# Mutating a minibinder against a Nitrospira STAS domain protein

The target is a STAS domain-containing protein from Nitrospira, possibly just one domain of it: MYVDQRHLGDVVILDCCGRFDETDHSNFMNQIENLQGQGLTTVVLNLTSLYFLDPKVISLLHFAHEFLQSSGGSLSLVSPLSAVQNELNLANIPDSIPTYPTLYDALHRPYTFDKKNTPVAETALA

The starting design is a 67-residue minibinder: SLYIFSDDEEAMLRRGFERQGDNPKIIRIYIRHLRRLIEDLPYPPESRARIQRLYDEFSRHYERLIQ

Here is the predicted structure of the unmutated complex.
Amino acid sequence: MYVDQRHLGDVVILDCCGRFDETDHSNFMNQIENLQGQGLTTVVLNLTSLYFLDPKVISLLHFAHEFLQSSGGSLSLVSPLSAVQNELNLANIPDSIPTYPTLYDALHRPYTFDKKNTPVAETALA
Amino acid sequence: SLYIFSDDEEAMLRRGFERQGDNPKIIRIYIRHLRRLIEDLPYPPESRARIQRLYDEFSRHYERLIQ
């Protein structure tokens, strides 16, 4: 997997390309830990250019989300309709990690899971 | 694909755990990760036993931290 990092204010966007499998564990977790150490804990994982997501990495997504939340941040996913989105749905990822079809939605319509039932739009703060 | 819990994967989890090991919140995140590997993936018996030993080790550390 190739990962490109961009910044939009306090939000970090990780553009992921290629395939995400267990061989990416070290680099992915090191990147998340480094961001947390810099106080950059609002992270958007852009999977638009990803063509494969191995089931073995589902727990890494949960790990990253929980790790960022421990610092008051969060992980969000951008995943358009694809084989990758199907894998995320099979693993029930959208029930736990905010998932959006487009990067625009992820950046302009943030929400938090309230009571684990339904995602709710969060009122944007200036 | 083949489900093997390798020496390199174990070493990587241990190094990460050791860097963060004094924070109970982070320790629980590692423990939940290992539980998901055991519960959600079809690892063969040798790999499952390795994951279980790591889970038990990290759980004992957690119990010491919250005493």

The site lies mainly on two helical stretches of the target. One presents His25, Ser26, Met29 and Glu33, and the other Pro55, Lys56, Ser59, Phe63, Glu66 and Phe67. The binder faces them with its first two helices and nearby loops.

All structures and effects on binding described here are computed by a model rather than measured. Mutations are always in the binder, and each candidate is made from and compared with the incumbent, the best design so far.

## Tyrosine 30 to valine

Tyr30, on the binder's second helix, rests against target Phe63. Valine here is predicted to be strongly deleterious. It still touches Phe63, but contacts shift elsewhere, and binder Leu2 loses its backbone hydrogen bond to target Lys56. A short, branched side chain probably cannot fill the space the ring occupies.

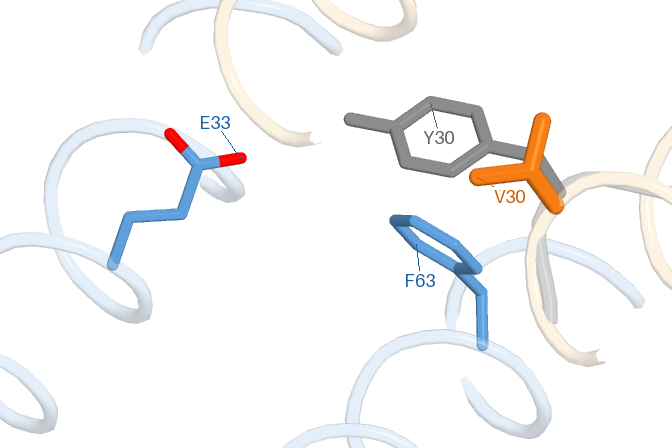
Tyrosine 30 to valine near target Glu33 and Phe63, with the old side chain gray, the new one orange and target residues blue. Only one of the repeated predictions is pictured each time, with dashes for its possible hydrogen bonds; the text goes by what most predictions agree on, which may be fewer bonds.

## Histidine 33 to methionine

His33, also on the second helix, hydrogen bonds to target Ser59 and lies against it and Phe63. The methionine candidate falls far behind in the prediction, and the model cannot place it reliably. One plausible reading is that a flexible chain replaces neither the flat ring nor its polar bonding.

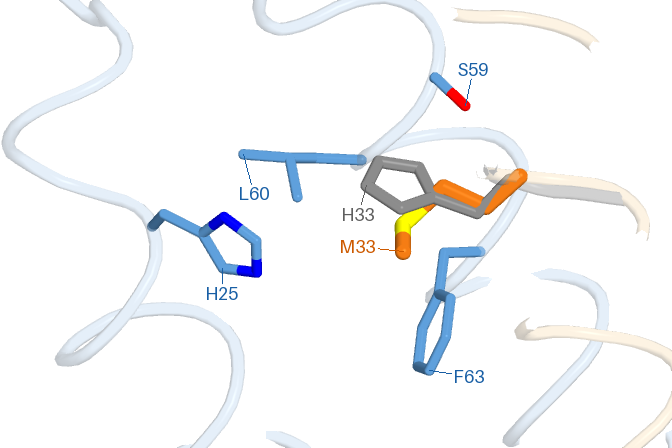
Histidine 33 to methionine, overlaid on the earlier pose, with target His25, Ser59, Leu60 and Phe63.

## Glutamine 20 to phenylalanine, glycine 21 to arginine, histidine 33 to tyrosine

Gln20, on the first helix, grazes target Phe67, loop residue Gly21 has no lasting target contact, and His33 meets target Ser59 and Phe63. This candidate outperforms the starting design in silico and becomes the incumbent.

Phe20 settles against target Phe67, while Arg21 finds no steady partner. Tyr33 reaches target Met29, Ser59, Leu60 and Phe63 and hydrogen bonds to His25. Both new rings may help by covering hydrophobic surface, but no mutation can be credited alone.

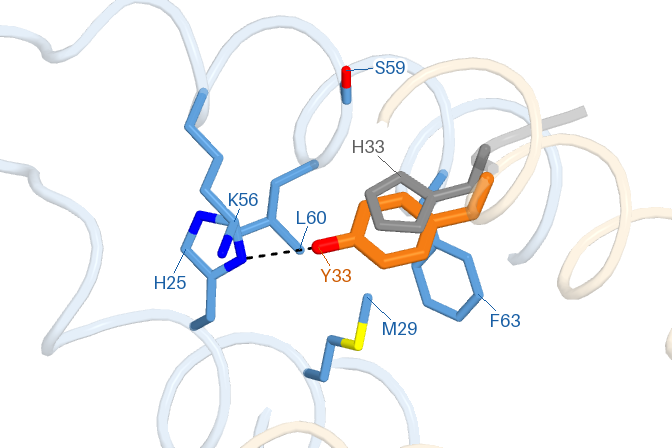
Histidine 33 to tyrosine among target His25, Met29, Lys56, Ser59, Leu60 and Phe63.

## Isoleucine 29 to histidine

Ile29, on the second helix, sits against target Phe63 and Glu66. Histidine is predicted to destabilize the complex, although it adds contacts with target Phe67 and Ser70 and hydrogen bonds to Ser70 and the Glu66 backbone. More contacts need not mean a better fit: this ring may be too bulky or polar for the spot.

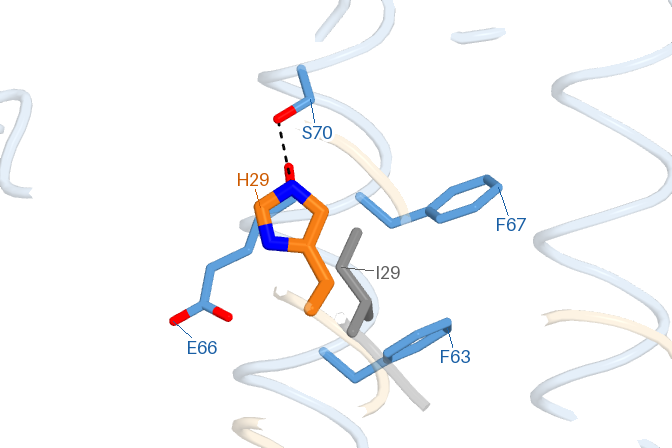
Isoleucine 29 to histidine beside target Phe63, Glu66, Phe67 and Ser70.

## Glutamate 9 to glutamine

Glu9, on the first helix, hydrogen bonds to target His25 and forms a salt bridge with Lys56. The glutamine candidate underperforms in silico. It keeps the hydrogen bond but loses the salt bridge. Since the two side chains are similar in shape, the missing charge is the likely cause.

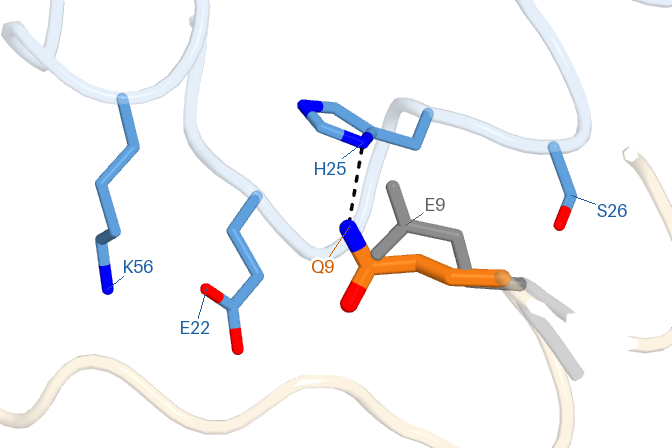
Glutamate 9 to glutamine near target Glu22, His25, Ser26 and Lys56.

## Methionine 12 to serine, arginine 19 to glutamine, isoleucine 29 to phenylalanine

On the first helix, Met12 covers target Ser26 and Met29, and Arg19 pairs with target Glu33. Ile29 touches target Phe63 and Glu66. By the model, this candidate is much less likely to bind, and no dependable arrangement emerges. Lost hydrophobic cover, lost charge and crowding at position 29 could each contribute.

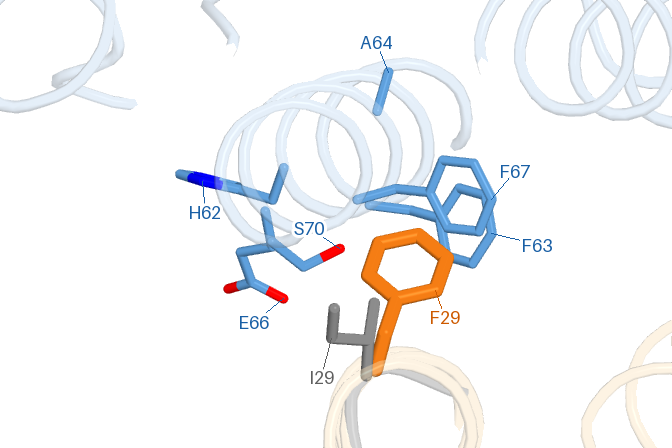
Isoleucine 29 to phenylalanine, overlaid on the earlier pose, near target Phe63, Glu66 and Phe67.

## Isoleucine 29 to valine

This mutation takes one carbon from the side chain facing target Phe63 and Glu66. It is predicted to be beneficial, and the candidate becomes the incumbent. Val29 keeps both contacts and adds target Phe67. A smaller hydrophobic group may let the helix nestle more comfortably against the two rings.

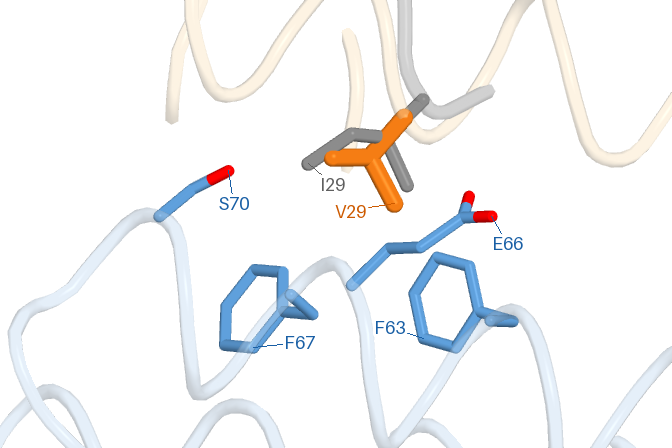
Isoleucine 29 to valine beside target Phe63, Glu66, Phe67 and Ser70.

## Glycine 16 to asparagine, valine 29 to leucine, tyrosine 33 to serine

Gly16, on the first helix, only brushes target Glu33. Val29 meets target Phe63, Glu66 and Phe67, while Tyr33 spans target His25, Met29, Ser59, Leu60 and Phe63. The prediction puts this candidate far behind, with its placement uncertain. Serine could leave a cavity and the two enlarged residues could crowd the interface, but these effects cannot be separated.

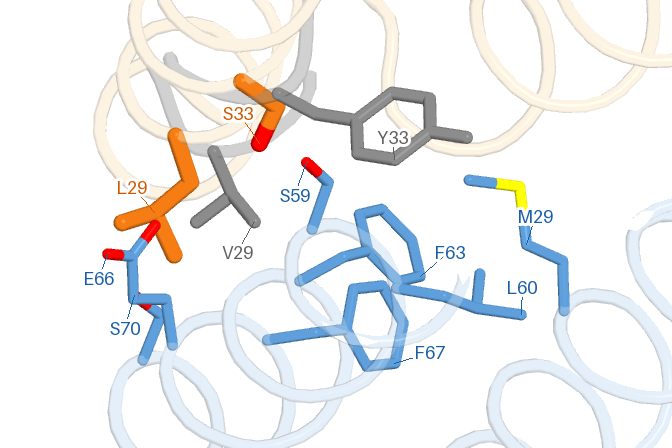
Tyrosine 33 to serine and valine 29 to leucine, overlaid on the earlier pose, near target Met29, Leu60, Phe63 and Phe67.

## Valine 29 to isoleucine, tyrosine 33 to histidine, arginine 36 to lysine

Val29 and Tyr33 both touch target Phe63. Arg36, farther along their helix, lies against target Ser59 and His62 and forms a salt bridge with Glu66. Together the mutations are predicted to be deleterious.

Ile29 adds target Ser70, but His33 reaches only Ser59 and Phe63, and Lys36 keeps only the salt bridge. Binder Glu9 also loses its bonds to target His25 and Lys56. Thinner coverage may be responsible, though no single mutation can be blamed.

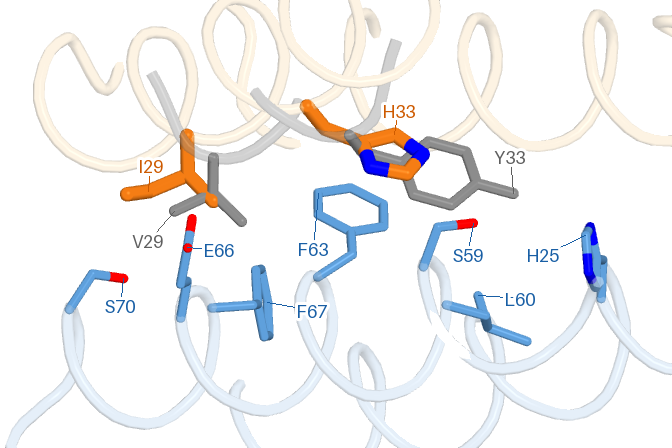
Valine 29 to isoleucine and tyrosine 33 to histidine near target His25, Ser59, Phe63 and Phe67.

## Leucine 41 to glutamine

Leu41, in the loop after the second helix, leans on target Lys56. Glutamine is predicted to be neutral, so the incumbent stays. Gln41 only skims target Lys56 and Ser59. Lys56 loses its bonds to binder Glu9 and Tyr43 but gains one to the Leu2 backbone, which may partly compensate.

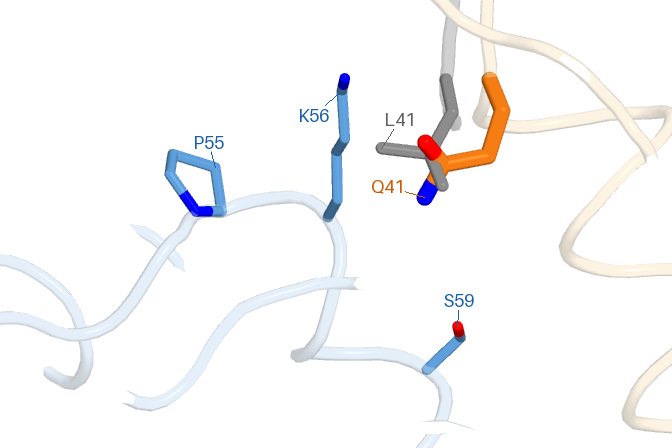
Leucine 41 to glutamine near target Pro55, Lys56 and Ser59.

## Tyrosine 30 to glycine

In the incumbent, Tyr30 both touches target Phe63 and hydrogen bonds to Glu33. Glycine is predicted to destabilize the complex severely. Both contacts vanish, and binder Leu13 parts from target Met29. Removing the side chain probably leaves a gap, and glycine also tends to weaken helices.

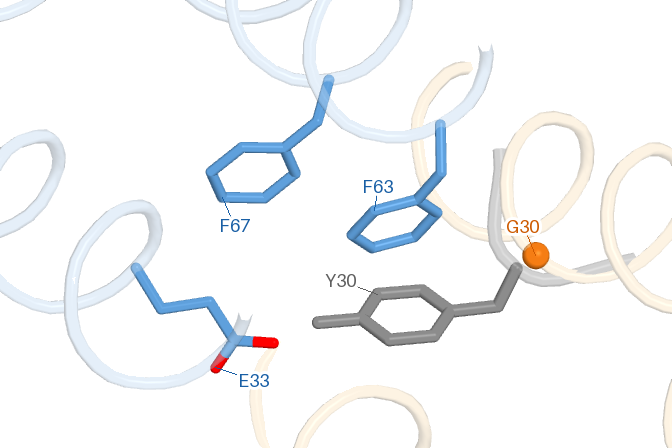
Tyrosine 30 to glycine near target Glu33, Phe63 and Phe67.

## Tyrosine 3 to leucine

Tyr3, in the binder's opening loop, lies along target Lys56. The leucine candidate comes out about level in the prediction and is not kept. Leu3 preserves the contact, suggesting that either side chain can cover the lysine's hydrocarbon stem. Binder Arg32 loses its salt bridge to target Glu66 without evident cost.

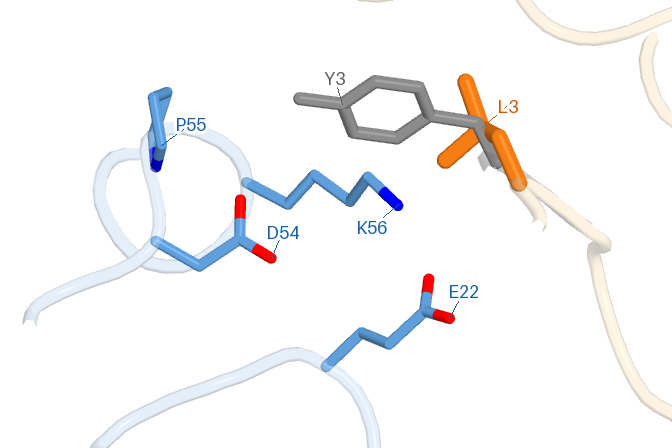
Tyrosine 3 to leucine near target Glu22, Asp54, Pro55 and Lys56.

## Phenylalanine 20 to tyrosine, lysine 25 to glutamine, valine 29 to isoleucine

Phe20 contacts target Gln36 and Phe67, Lys25 on the second helix touches target Ser70, and Val29 meets target Phe63, Glu66 and Phe67. This candidate underperforms the incumbent in silico. Gln25 retains Ser70, but Tyr20 loses Gln36 and Ile29 loses Phe67. The result fits the earlier preference for valine, though the other mutations may share the blame.

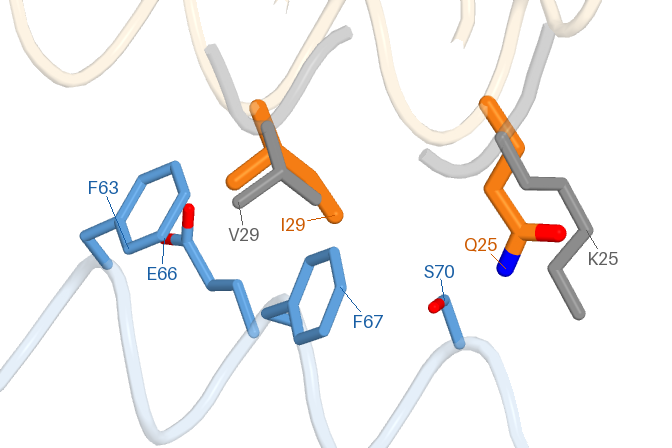
Valine 29 to isoleucine and lysine 25 to glutamine near target Phe63, Glu66, Phe67 and Ser70.

## Serine 59 to glutamine

The binder's own Ser59, on its third helix, has no regular contact with the target. Glutamine makes no appreciable difference in the prediction and is not adopted. It too stays off the interface, which probably explains the tolerance. The salt bridge from binder Arg32 to target Glu66 again disappears.

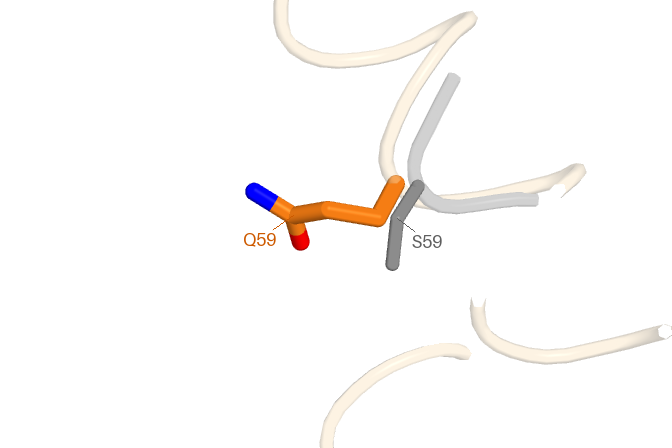
Serine 59 to glutamine, with no target residue close enough to draw.

## Tyrosine 33 to asparagine

Tyr33 hydrogen bonds to target His25 and touches Met29, Ser59, Leu60 and Phe63. With asparagine, the design is far less likely to bind, by the model. Only the Phe63 contact survives, and binder Glu9 loses its salt bridge to target Lys56. A short amide seems unable to span this largely hydrophobic patch.

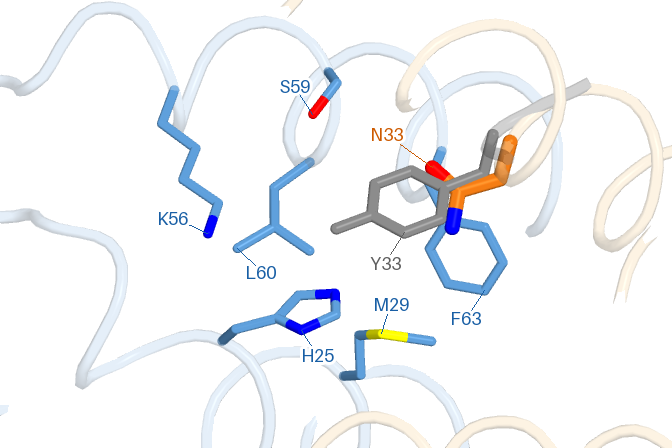
Tyrosine 33 to asparagine among target His25, Met29, Lys56, Ser59, Leu60 and Phe63.

## Tyrosine 30 to lysine

Tyr30 links target Glu33 and Phe63. The lysine candidate comes out behind in the prediction. Lys30 forms a salt bridge with Glu33 but gives up Phe63. Its length and charge may recover some of what valine and glycine lose, without matching the aromatic ring.

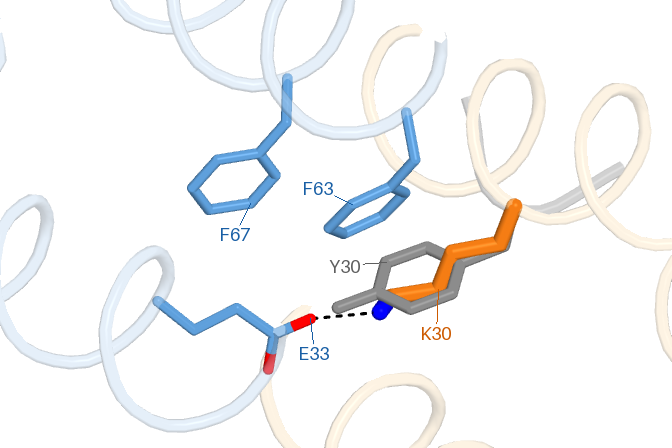
Tyrosine 30 to lysine near target Glu33, Phe63 and Phe67.

## Tyrosine 3 to glutamate, arginine 19 to threonine, valine 29 to phenylalanine

Tyr3 rests on target Lys56, Arg19 now only grazes the target around Glu33 and Gln36, and Val29 meets target Phe63, Glu66 and Phe67. The combination is predicted to be highly deleterious, leaving no trustworthy model of the complex. Crowding by Phe29 is plausible, but both candidates carrying it also lose Arg19, so the cause remains open.

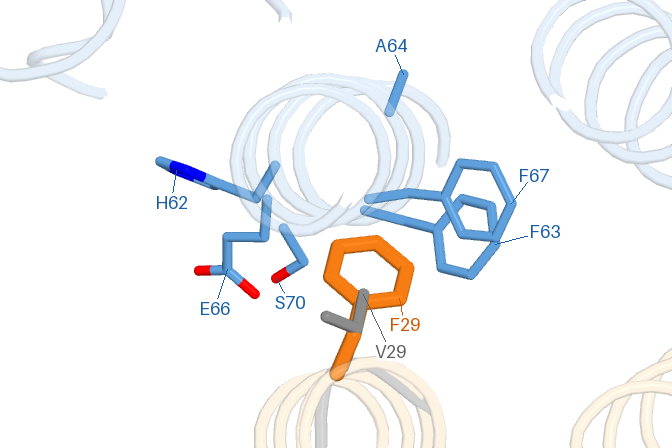
Valine 29 to phenylalanine, overlaid on the earlier pose, near target Phe63, Glu66 and Phe67.

## Proline 44 to glutamate

Pro44, a loop residue, makes no sustained contact with the target. Glutamate is predicted to stabilize the complex, making this candidate the incumbent. Glu44 has no steady target partner either, but binder Tyr3 now touches target Glu22 and Asp54 and hydrogen bonds to the latter. The effect may be indirect, and the contacts do not show how it arises.

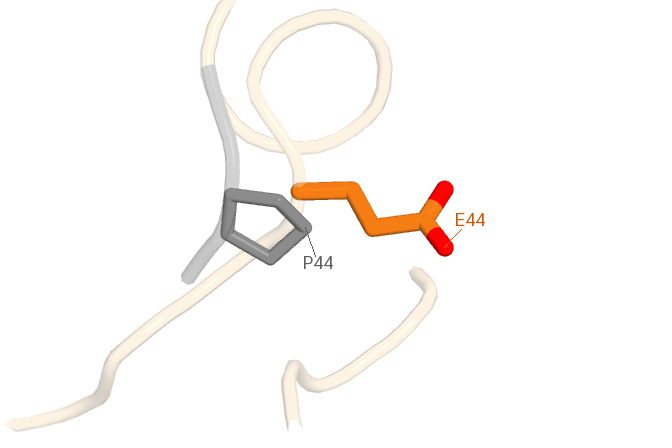
Proline 44 to glutamate, with no target residue close enough to draw.

## Leucine 41 to arginine

Leu41 now lies against target Pro55 and Lys56. Arginine underperforms in silico. It hydrogen bonds to target Ser59 and the Lys56 backbone, but binder Tyr3 loses target Asp54, and binder Glu9 loses its salt bridge to Lys56. Since uncharged glutamine is tolerated, the trouble may be a bulky positive group beside the lysine.

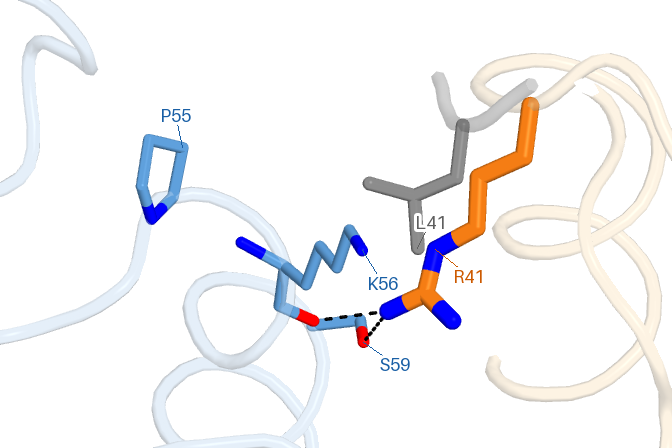
Leucine 41 to arginine near target Pro55, Lys56 and Ser59.

## The final design

The best design overall is: SLYIFSDDEEAMLRRGFERFRDNPKIIRVYIRYLRRLIEDLPYEPESRARIQRLYDEFSRHYERLIQ

It carries glutamine 20 to phenylalanine, glycine 21 to arginine, isoleucine 29 to valine, histidine 33 to tyrosine and proline 44 to glutamate. It far outperforms the starting design in silico, and the model is confident of its interface.

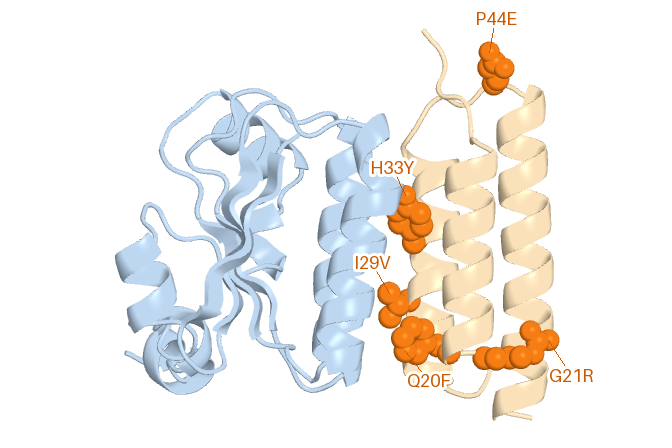
The final complex, with the target pale blue, the binder pale orange and the changed side chains as orange spheres.

## What this target wants from a binder

The predictions favor close hydrophobic coverage of target Met29, Leu60, Phe63 and Phe67. Binder positions 30 and 33 carry much of the interface, and both do best with tyrosine, which combines a broad ring with a hydrogen-bonding tip. Position 29 favors compact, nonpolar valine. Binder Met12, Leu13, Phe20 and Ile26 extend this cover, although none is tested alone.

Around that core, the predictions favor a negative charge at binder position 9, opposite target Lys56. Binder Arg36 pairs with target Glu66, though its individual worth is unresolved. Glutamate is preferred to proline at position 44, and earlier incumbents tolerate leucine at 3 and glutamine at 41 or 59.

The predictions argue against small or flexible replacements at 30 and 33, histidine and probably other bulky residues at 29, removing the charge at 9, and arginine at 41. In these candidates, new hydrogen bonds or salt bridges do not appear to make up for a poorer fit.